# Nanobody variants against a YdhG-like protein

The target is a YdhG-like domain-containing protein from Bacilli.

Target sequence: MDVLETYLTSIEDPVKQEKLRALFAAITKKFPDLVPVIKWNQPMFTAHETFIIGFSVSKPHFSVSPETKCLEQFADAIEKAGYSHTDNIFRIKWTEPIDQALIEDMIAFNLKDKAEMTRFWR

Starting nanobody, numbered sequentially along its chain: QLQLVESGGGLVQAGGSLRLSCTASGSTKWMGWFRQGPGKEREFVASINLVGGSIFYVDSVKGRFTISRDNAKNTLYLQMNSLKSEDTAVYYCAATTDDEPIFPDHWGKGTRVTVSS

Modelled complex:
Amino acid sequence: MDVLETYLTSIEDPVKQEKLRALFAAITKKFPDLVPVIKWNQPMFTAHETFIIGFSVSKPHFSVSPETKCLEQFADAIEKAGYSHTDNIFRIKWTEPIDQALIEDMIAFNLKDKAEMTRFWR
Amino acid sequence: QLQLVESGGGLVQAGGSLRLSCTASGSTKWMGWFRQGPGKEREFVASINLVGGSIFYVDSVKGRFTISRDNAKNTLYLQMNSLKSEDTAVYYCAATTDDEPIFPDHWGKGTRVTVSS
Repeated sequence: MDVLETYLTSIEDPVKQEKLRALFAAITKKFPDLVPVIKWNQPMFTAHETFIIGFSVSKPHFSVSPETKCLEQFADAIEKAGYSHTDNIFRIKWTEPIDQALIEDMIAFNLKDKAEMTRFWR
Repeated sequence: QLQLVESGGGLVQAGGSLRLSCTASGSTKWMGWFRQGPGKEREFVASINLVGGSIFYVDSVKGRFTISRDNAKNTLYLQMNSLKSEDTAVYYCAATTDDEPIFPDHWGKGTRVTVSS
């Protein structure tokens, strides 16, 4: 969490900041072996030096990148949650509830699917 | 709808150089290059902020690749030097209209680069 705090404190809107803080804390609690990093100014969670899930912030939403294979696996769940997506990210408007269970399921999928990965990207 | 058109790919010997170009049809905040090898996902290569000029590279290309932009021509460049066989991939121009330097929402069709040993 300490490395992510630098990123979180850069978010000026305290409601947005607290939403992401709560999400990152929940991820850290459920998956204590994930290693949080900031790469290319973006917060990410990694395992055995591989990318598991990443996040970015803009004014109307934040974006979640679980890699294309994971996004395809969960495309129906993303659409049922009401989130827009491309082939490699999905977006959660700040006014929308965060489907934390979906994000946790994506992390669990990537941890299993990438268990023997030796590259940062899939 | 923003369009990105790449050019400059080709076959080159290891140790050689290529310069990729990408022309954008509209406004962007970040532009960059990604590449995709067979059976892999598109991986980040380089990006540039079109306002402040911030630049990011993946570690494997630092010192060999240079990203630049000609604002007057709305054109992004990637100068690739000291090419290795592991650089063989389809290279995609990418862009975002938001402050998301490595999570683009617009893609070109790609240009193929093959580095022979």

All structures and effects on binding described here are computed rather than measured.

## CDR3 and the target strand around Ser56

The first mutant changes aspartate 99 to arginine and glutamate 100 to threonine in CDR3, the binder's third hypervariable loop. Here is what the pair does: it raises predicted affinity. Glu100 lay against target Ser56 and hydrogen-bonded to Ser63, whereas the shorter Thr100 stays against Ser56 and bonds to Gln42. Asp99 only grazed target Gln42 and Val57, while Arg99 hydrogen-bonds to both through its backbone. Nearby, binder Asp98 gains hydrogen bonds to target Ser56 and Ser63, and binder Pro101 settles against target Trp40. This comparison cannot separate the swaps, and both pass into the reference, the best design so far.

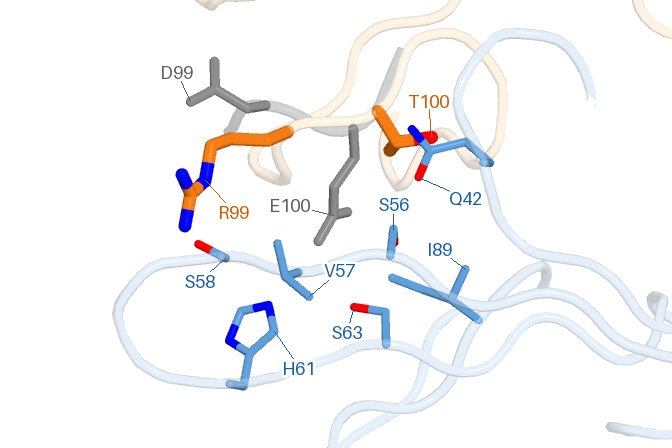
Glutamate 100 to threonine and aspartate 99 to arginine, with old side chains in gray, new ones in orange and target residues, including Gln42, Ser56 and Val57, in blue. Dashes in these pictures mark polar contacts in a single prediction; only those that persist from model to model count as bonds in the text.

Changing phenylalanine 56 to glycine, at the edge of CDR2, together with aspartate 98 to leucine severely compromises predicted affinity. In the reference, binder Phe56 rests on target Trp40 and Asn41, and Asp98 hydrogen-bonds to target Ser56, His61 and Ser63. The mutant cannot be placed reliably. Glycine removes an aromatic surface and leucine cannot make those bonds, so either could be responsible, and neither is kept.

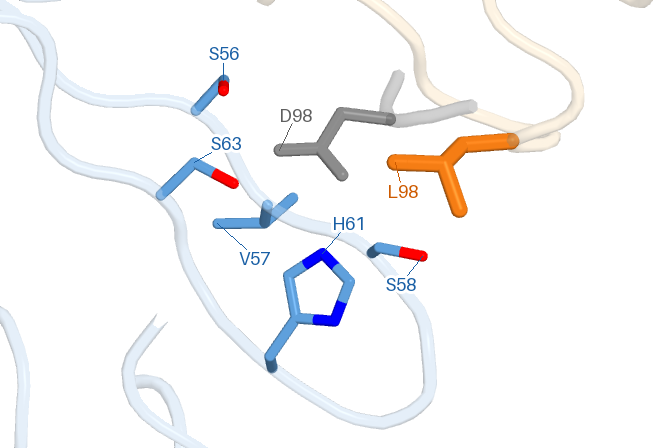
Aspartate 98 to leucine, laid onto the reference pose near target Ser56, His61 and Ser63.

With phenylalanine 56 changed to methionine and arginine 99 to phenylalanine, the binder is expected to hold the target far more loosely than the reference does. No dependable complex emerges. Flexible methionine may be a poor substitute for a flat ring against target Trp40, or Phe99 may disturb the backbone bonds to target Gln42 and Val57. The reference stands.

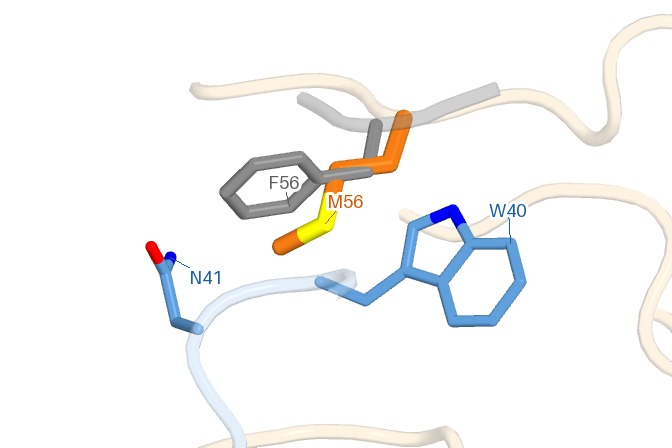
Phenylalanine 56 to methionine beside target Trp40 and Asn41.

## The loop residues around target Gln42

For threonine 100 to serine, the computed outcome is about level with the reference. Serine keeps the hydroxyl but lacks the methyl group, and it only brushes target Gln42 and Ser56, where threonine fitted closely and bonded to Gln42. Those contacts apparently matter less than having a small, neutral side chain here. Thr100 stays.

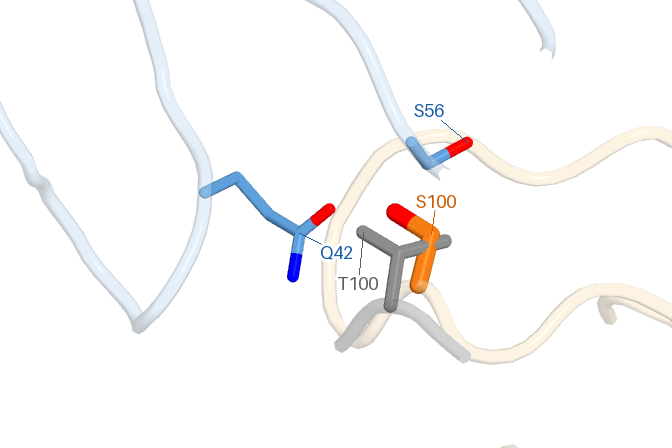
Threonine 100 to serine beside target Gln42 and Ser56.

Swapping isoleucine 102 to alanine lowers predicted affinity sharply. Ile102 nestles against target Trp40, Gln42 and Met44, and the alanine mutant has no well-defined binding mode. A lone methyl group is probably too small to cover this largely nonpolar patch, and the swap is dropped.

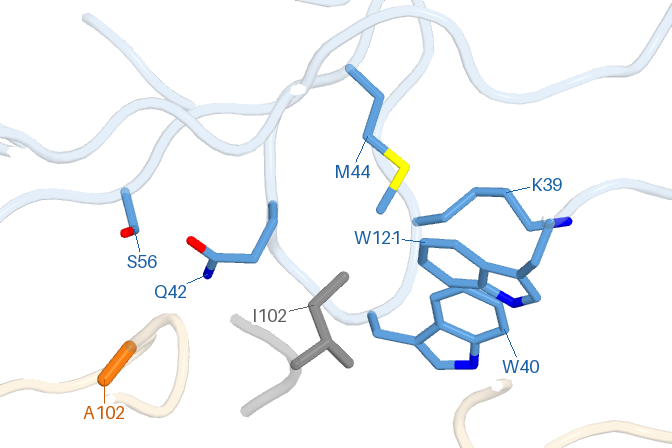
Isoleucine 102 to alanine, overlaid on the reference pose with target Trp40, Gln42 and Met44.

Returning arginine 99 to aspartate greatly boosts predicted affinity. The main-chain hydrogen bond with target Val57 persists and the bond to Gln42 is lost, so the contacts do not explain the gain. Aspartate may simply suit the shape of the loop better. This mutant becomes the reference. It differs from the start only by glutamate 100 to threonine, which indicates that threonine produced the earlier improvement despite the accompanying arginine.

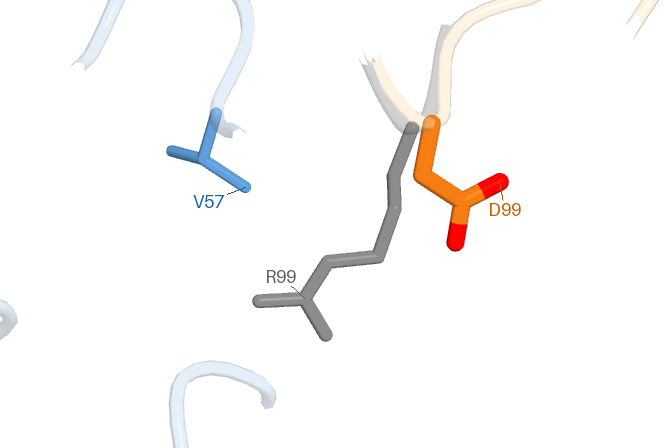
Arginine 99 to aspartate next to target Val57.

After the swap of threonine 100 to aspartate, the modelled binder grips the target much more weakly than the reference does. Threonine's fit against target Gln42 and Ser56 gives way to an uncertain placement. Both acidic residues tried here fare worse than threonine, while serine matches it, suggesting that negative charge is unwelcome, perhaps because binder Asp98 and Asp99 lie just before it. Thr100 is retained.

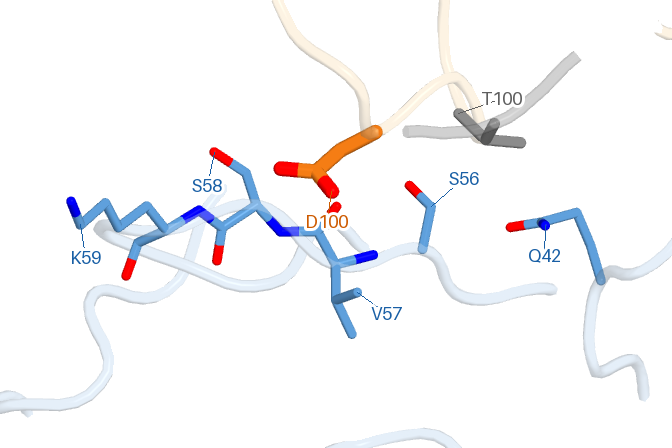
Threonine 100 to aspartate, laid onto the reference pose near target Gln42, Ser56 and Lys59.

## CDR3 across the target's strands and flanking loops

Computed against the reference, aspartate 98 to serine with phenylalanine 103 to isoleucine is strongly negative for binding. The Phe103 ring spreads over target Gln42, Met44, Phe51, Gly54, Phe55 and Ser65, all in strands. Isoleucine may not cover that surface, and serine may fall short of Asp98's polar partners. The mutant's geometry is too uncertain to tell, and the pair is set aside.

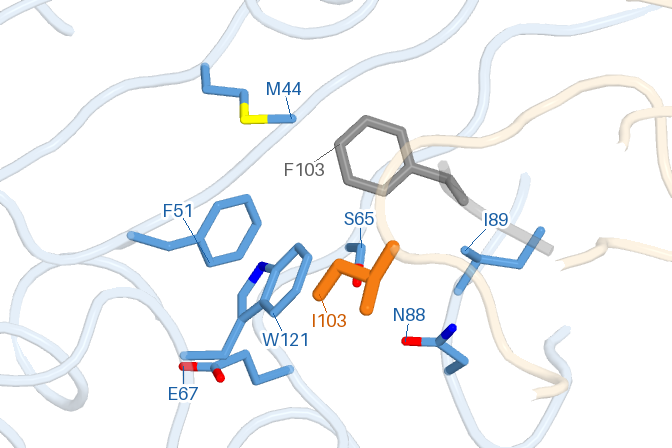
Phenylalanine 103 to isoleucine with target Met44, Phe51 and Ser65.

Swapping aspartate 99 to tyrosine and proline 104 to histidine cuts predicted affinity steeply. Both original residues bond through their backbones, Asp99 to target Val57 and Pro104 to target Asn88. The mutant finds no convincing position, possibly because a bulky ring or the loss of proline's rigidity reshapes the loop. Neither swap is carried forward.

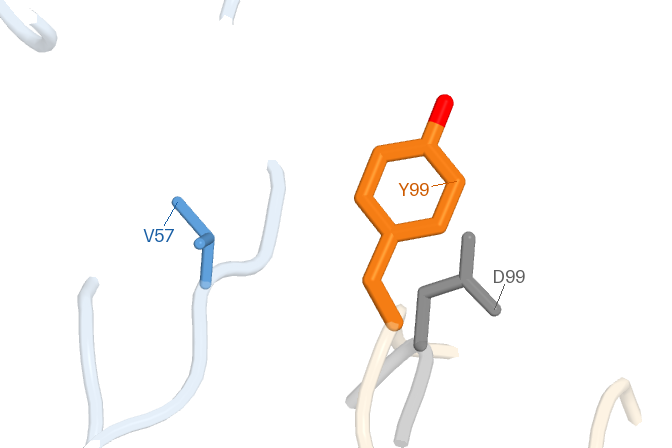
Aspartate 99 to tyrosine next to target Val57.

Pairing aspartate 99 to tyrosine with threonine 100 to glutamine badly compromises modelled affinity. The new contacts are unresolved. Glutamine may be too long for threonine's place between target Gln42 and Ser56, although Tyr99, shared with the previous mutant, could account for both losses. The reference is unchanged.

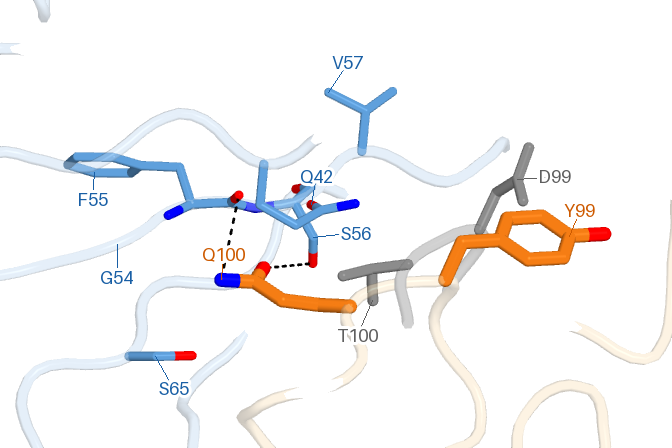
Threonine 100 to glutamine and aspartate 99 to tyrosine near target Gln42, Ser56 and Val57.

With threonine 96 changed to serine and isoleucine 102 to valine, the binder is predicted to hold on more tightly than the reference does. Position 96, near the base of CDR3, has no lasting contact with the target in either form. Val102, one carbon smaller than isoleucine, keeps a branched, nonpolar surface against target Trp40 and Gln42 but no longer reaches Met44. The contacts offer no clear reason for the gain, and neither swap can be credited alone. Both enter the reference.

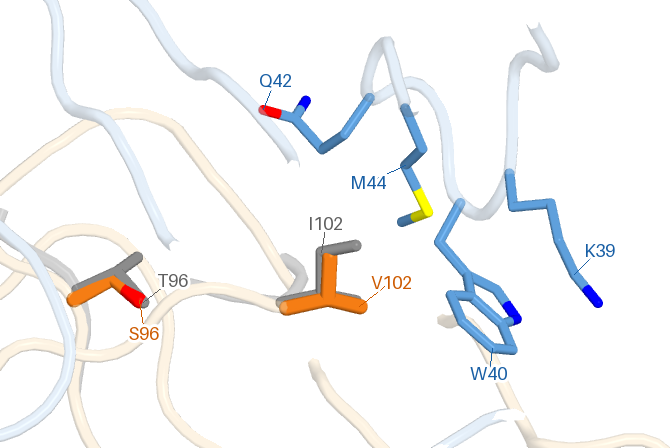
Isoleucine 102 to valine and threonine 96 to serine, with target Trp40, Gln42 and Met44.

For aspartate 99 to glycine with phenylalanine 103 to methionine, the computed result falls far below the new reference. Asp99 now only skims target Gln42 and Val57, while Phe103 still covers the patch around target Met44 and Phe51. Glycine may loosen the loop, and methionine lacks the ring's flat face, but no trustworthy structure supports either explanation. The pair is discarded.

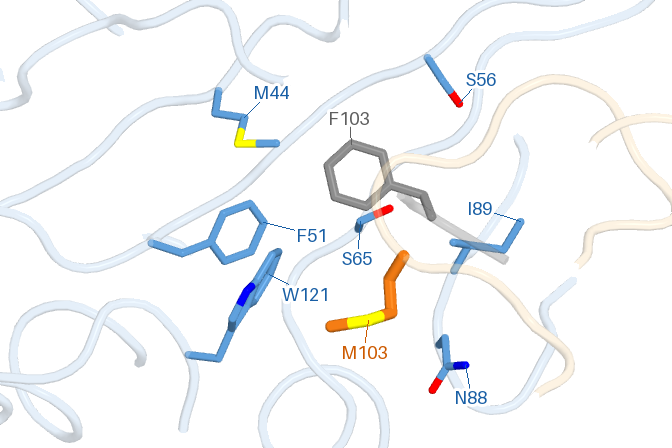
Phenylalanine 103 to methionine with target Met44, Phe51 and Ser65.

Changing phenylalanine 56 to tryptophan and aspartate 99 to isoleucine greatly lowers expected affinity and leaves the binder's position in doubt. The larger ring may crowd target Trp40 and Asn41, where Phe56 fitted. Since Asp99 makes so little direct contact, any harm from branched isoleucine more likely comes through loop shape. Neither is adopted.

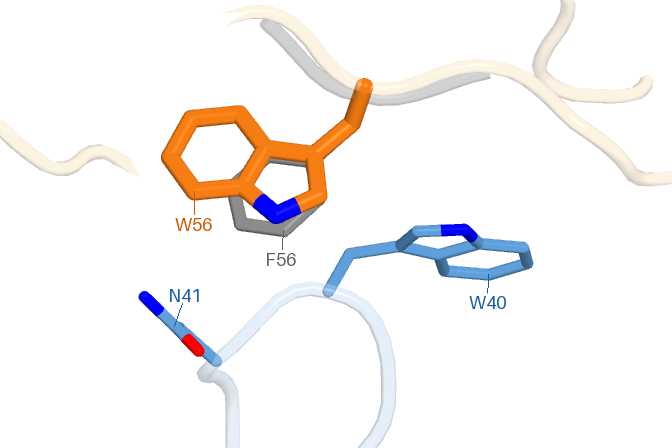
Phenylalanine 56 to tryptophan, overlaid on the reference pose beside target Trp40 and Asn41.

## Contacts near target His61, Ser63 and Asn88

The combination of aspartate 98 to glutamate and proline 104 to serine heavily compromises predicted affinity. In the reference, Asp98 hydrogen-bonds to target His61 and Ser63, and the Pro104 backbone to target Asn88. The mutant yields no reliable arrangement. Glutamate preserves the charge but may overshoot those partners, while serine may relax a turn that proline holds. The reference stays.

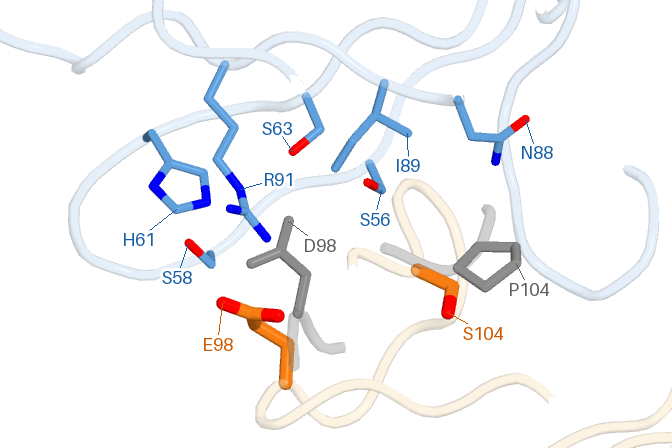
Aspartate 98 to glutamate and proline 104 to serine, laid onto the reference pose with target His61, Ser63 and Asn88.

After phenylalanine 103 goes to threonine and proline 104 to leucine, the predicted hold on the target is far looser than the reference's. Where this mutant sits is unclear. Small, polar threonine probably leaves much of the ring's footprint uncovered, and leucine may shift the backbone away from target Asn88. Both swaps are dropped.

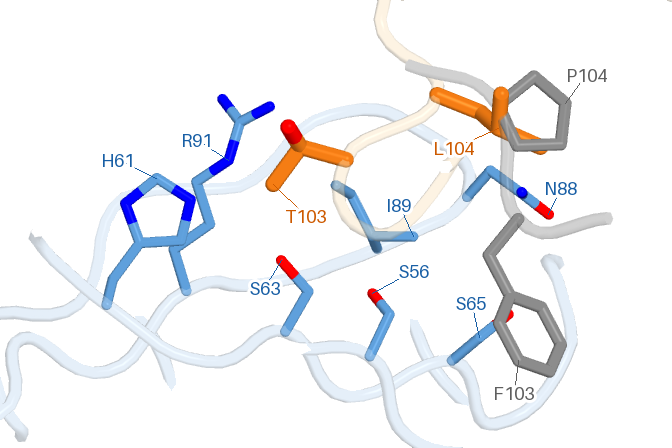
Phenylalanine 103 to threonine and proline 104 to leucine, overlaid on the reference pose near target Ser65, Asn88 and Ile89.

Set against the reference, aspartate 98 to isoleucine with threonine 100 to arginine is computed to be very unfavorable for binding. No credible complex is obtained. The isoleucine side chain cannot hydrogen-bond to target His61 or Ser63, and arginine brings length and charge to a spot beside target Gln42 where small, neutral residues fare best. Either may contribute, and neither is kept.

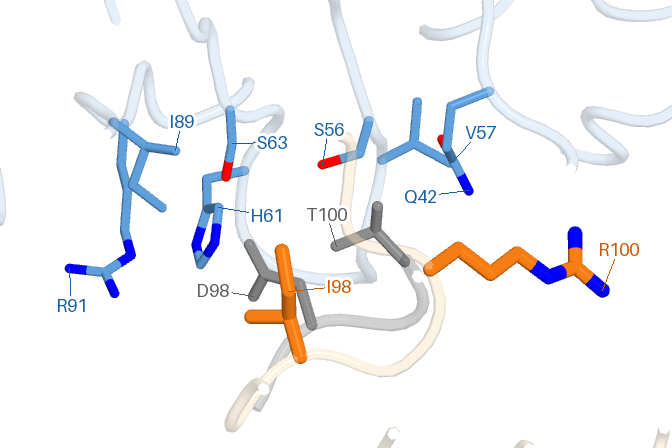
Aspartate 98 to isoleucine and threonine 100 to arginine with target Gln42, Ser56, His61 and Ser63.

## The Met44 and Phe51 patch and its surroundings

On its own, phenylalanine 103 to histidine lowers predicted affinity by a wide margin. The binder adopts a different pose, with His103 against target Trp40 and Trp121 instead of the strand surface around Met44 and Phe51. A smaller, more polar ring seems inadequate there, which suggests that Phe103 helps set the binder's orientation. It remains in the reference.

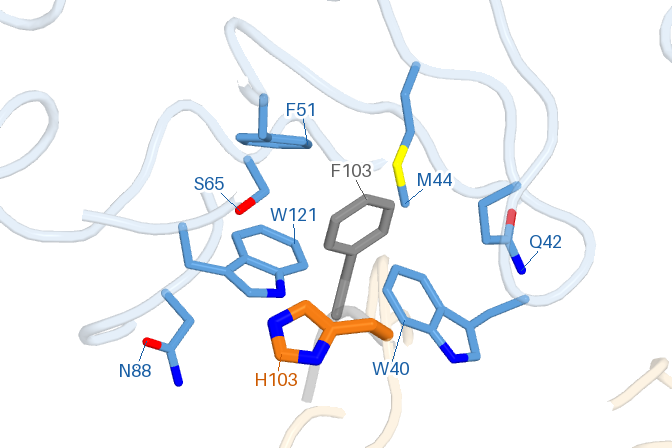
Phenylalanine 103 to histidine with target Trp40, Met44, Phe51 and Trp121.

Combining phenylalanine 56 to tryptophan with aspartate 98 to histidine severely weakens modelled affinity, and the mutant's contacts cannot be assigned. Histidine replaces the compact carboxylate that bonded to target His61 and Ser63, while tryptophan may again be too large beside target Trp40. Their effects are not separable, and the reference stands.

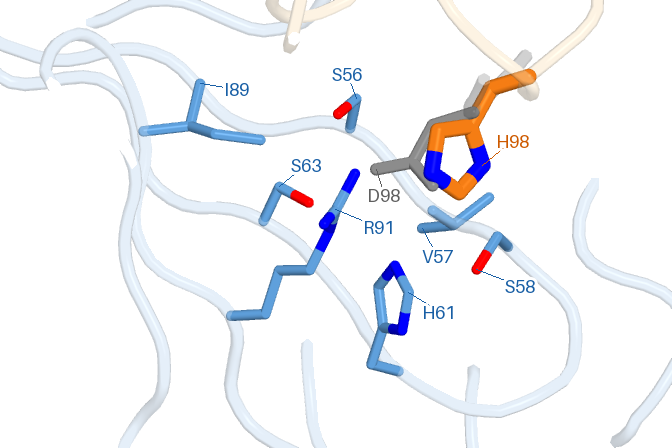
Aspartate 98 to histidine, laid onto the reference pose near target Ser56, His61 and Ser63.

With valine 102 changed to phenylalanine and aspartate 105 to leucine, the binder is expected to hold on far less tightly than the reference does. The pose changes. Phe102 keeps valine's contacts with target Trp40 and Gln42 but extends onto Met44, Phe51, Gly54 and Phe55, which binder Phe103 covers in the reference. Asp105 lay against target Ile89 and formed a salt bridge with Arg91, whereas Leu105 sits on target Trp40. Competition between the adjacent rings and loss of the charge pair are both plausible causes. Neither swap is retained.

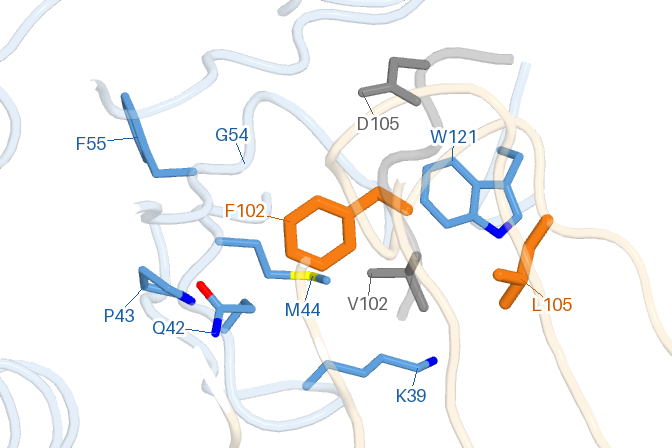
Valine 102 to phenylalanine and aspartate 105 to leucine with target Gln42, Met44, Gly54 and Phe55.

## The interface as a whole

The best design carries threonine 96 to serine, glutamate 100 to threonine and isoleucine 102 to valine, and its predicted binding is far better than that of the start.

Best design: QLQLVESGGGLVQAGGSLRLSCTASGSTKWMGWFRQGPGKEREFVASINLVGGSIFYVDSVKGRFTISRDNAKNTLYLQMNSLKSEDTAVYYCAASTDDTPVFPDHWGKGTRVTVSS

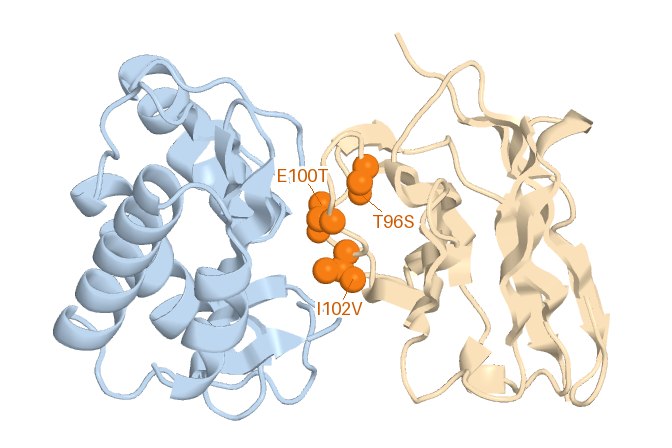
The whole complex, with the target in pale blue, the binder in pale orange and the side chains that differ from the start as orange spheres.

The predictions favor a CDR3 that lays nonpolar side chains across the target's strands and flanks them with polar contacts. The clearest preferences are phenylalanine at binder position 103, over target Met44 and Phe51; valine or isoleucine at 102, against target Trp40 and Gln42; and small, neutral threonine or serine at 100. At 99, aspartate is much preferred to arginine despite making little contact.

Support is less direct for positions changed only in pairs. There the predictions favor keeping Asp98 for target His61 and Ser63, Pro104 for its backbone bond to target Asn88, Asp105 for target Arg91, and Phe56 for target Trp40. Binder Pro101, Trp107 and the framework residues Lys40, Glu41, Glu43 and Phe44 also meet the target, but their preferences are untested.

The changes to avoid, on these predictions, are an acidic side chain at 100, shrinking 102 to alanine, and replacing Phe103. Swaps at 56, 98, 104 and 105 also warrant caution, since every mutant carrying one is predicted to bind far more weakly.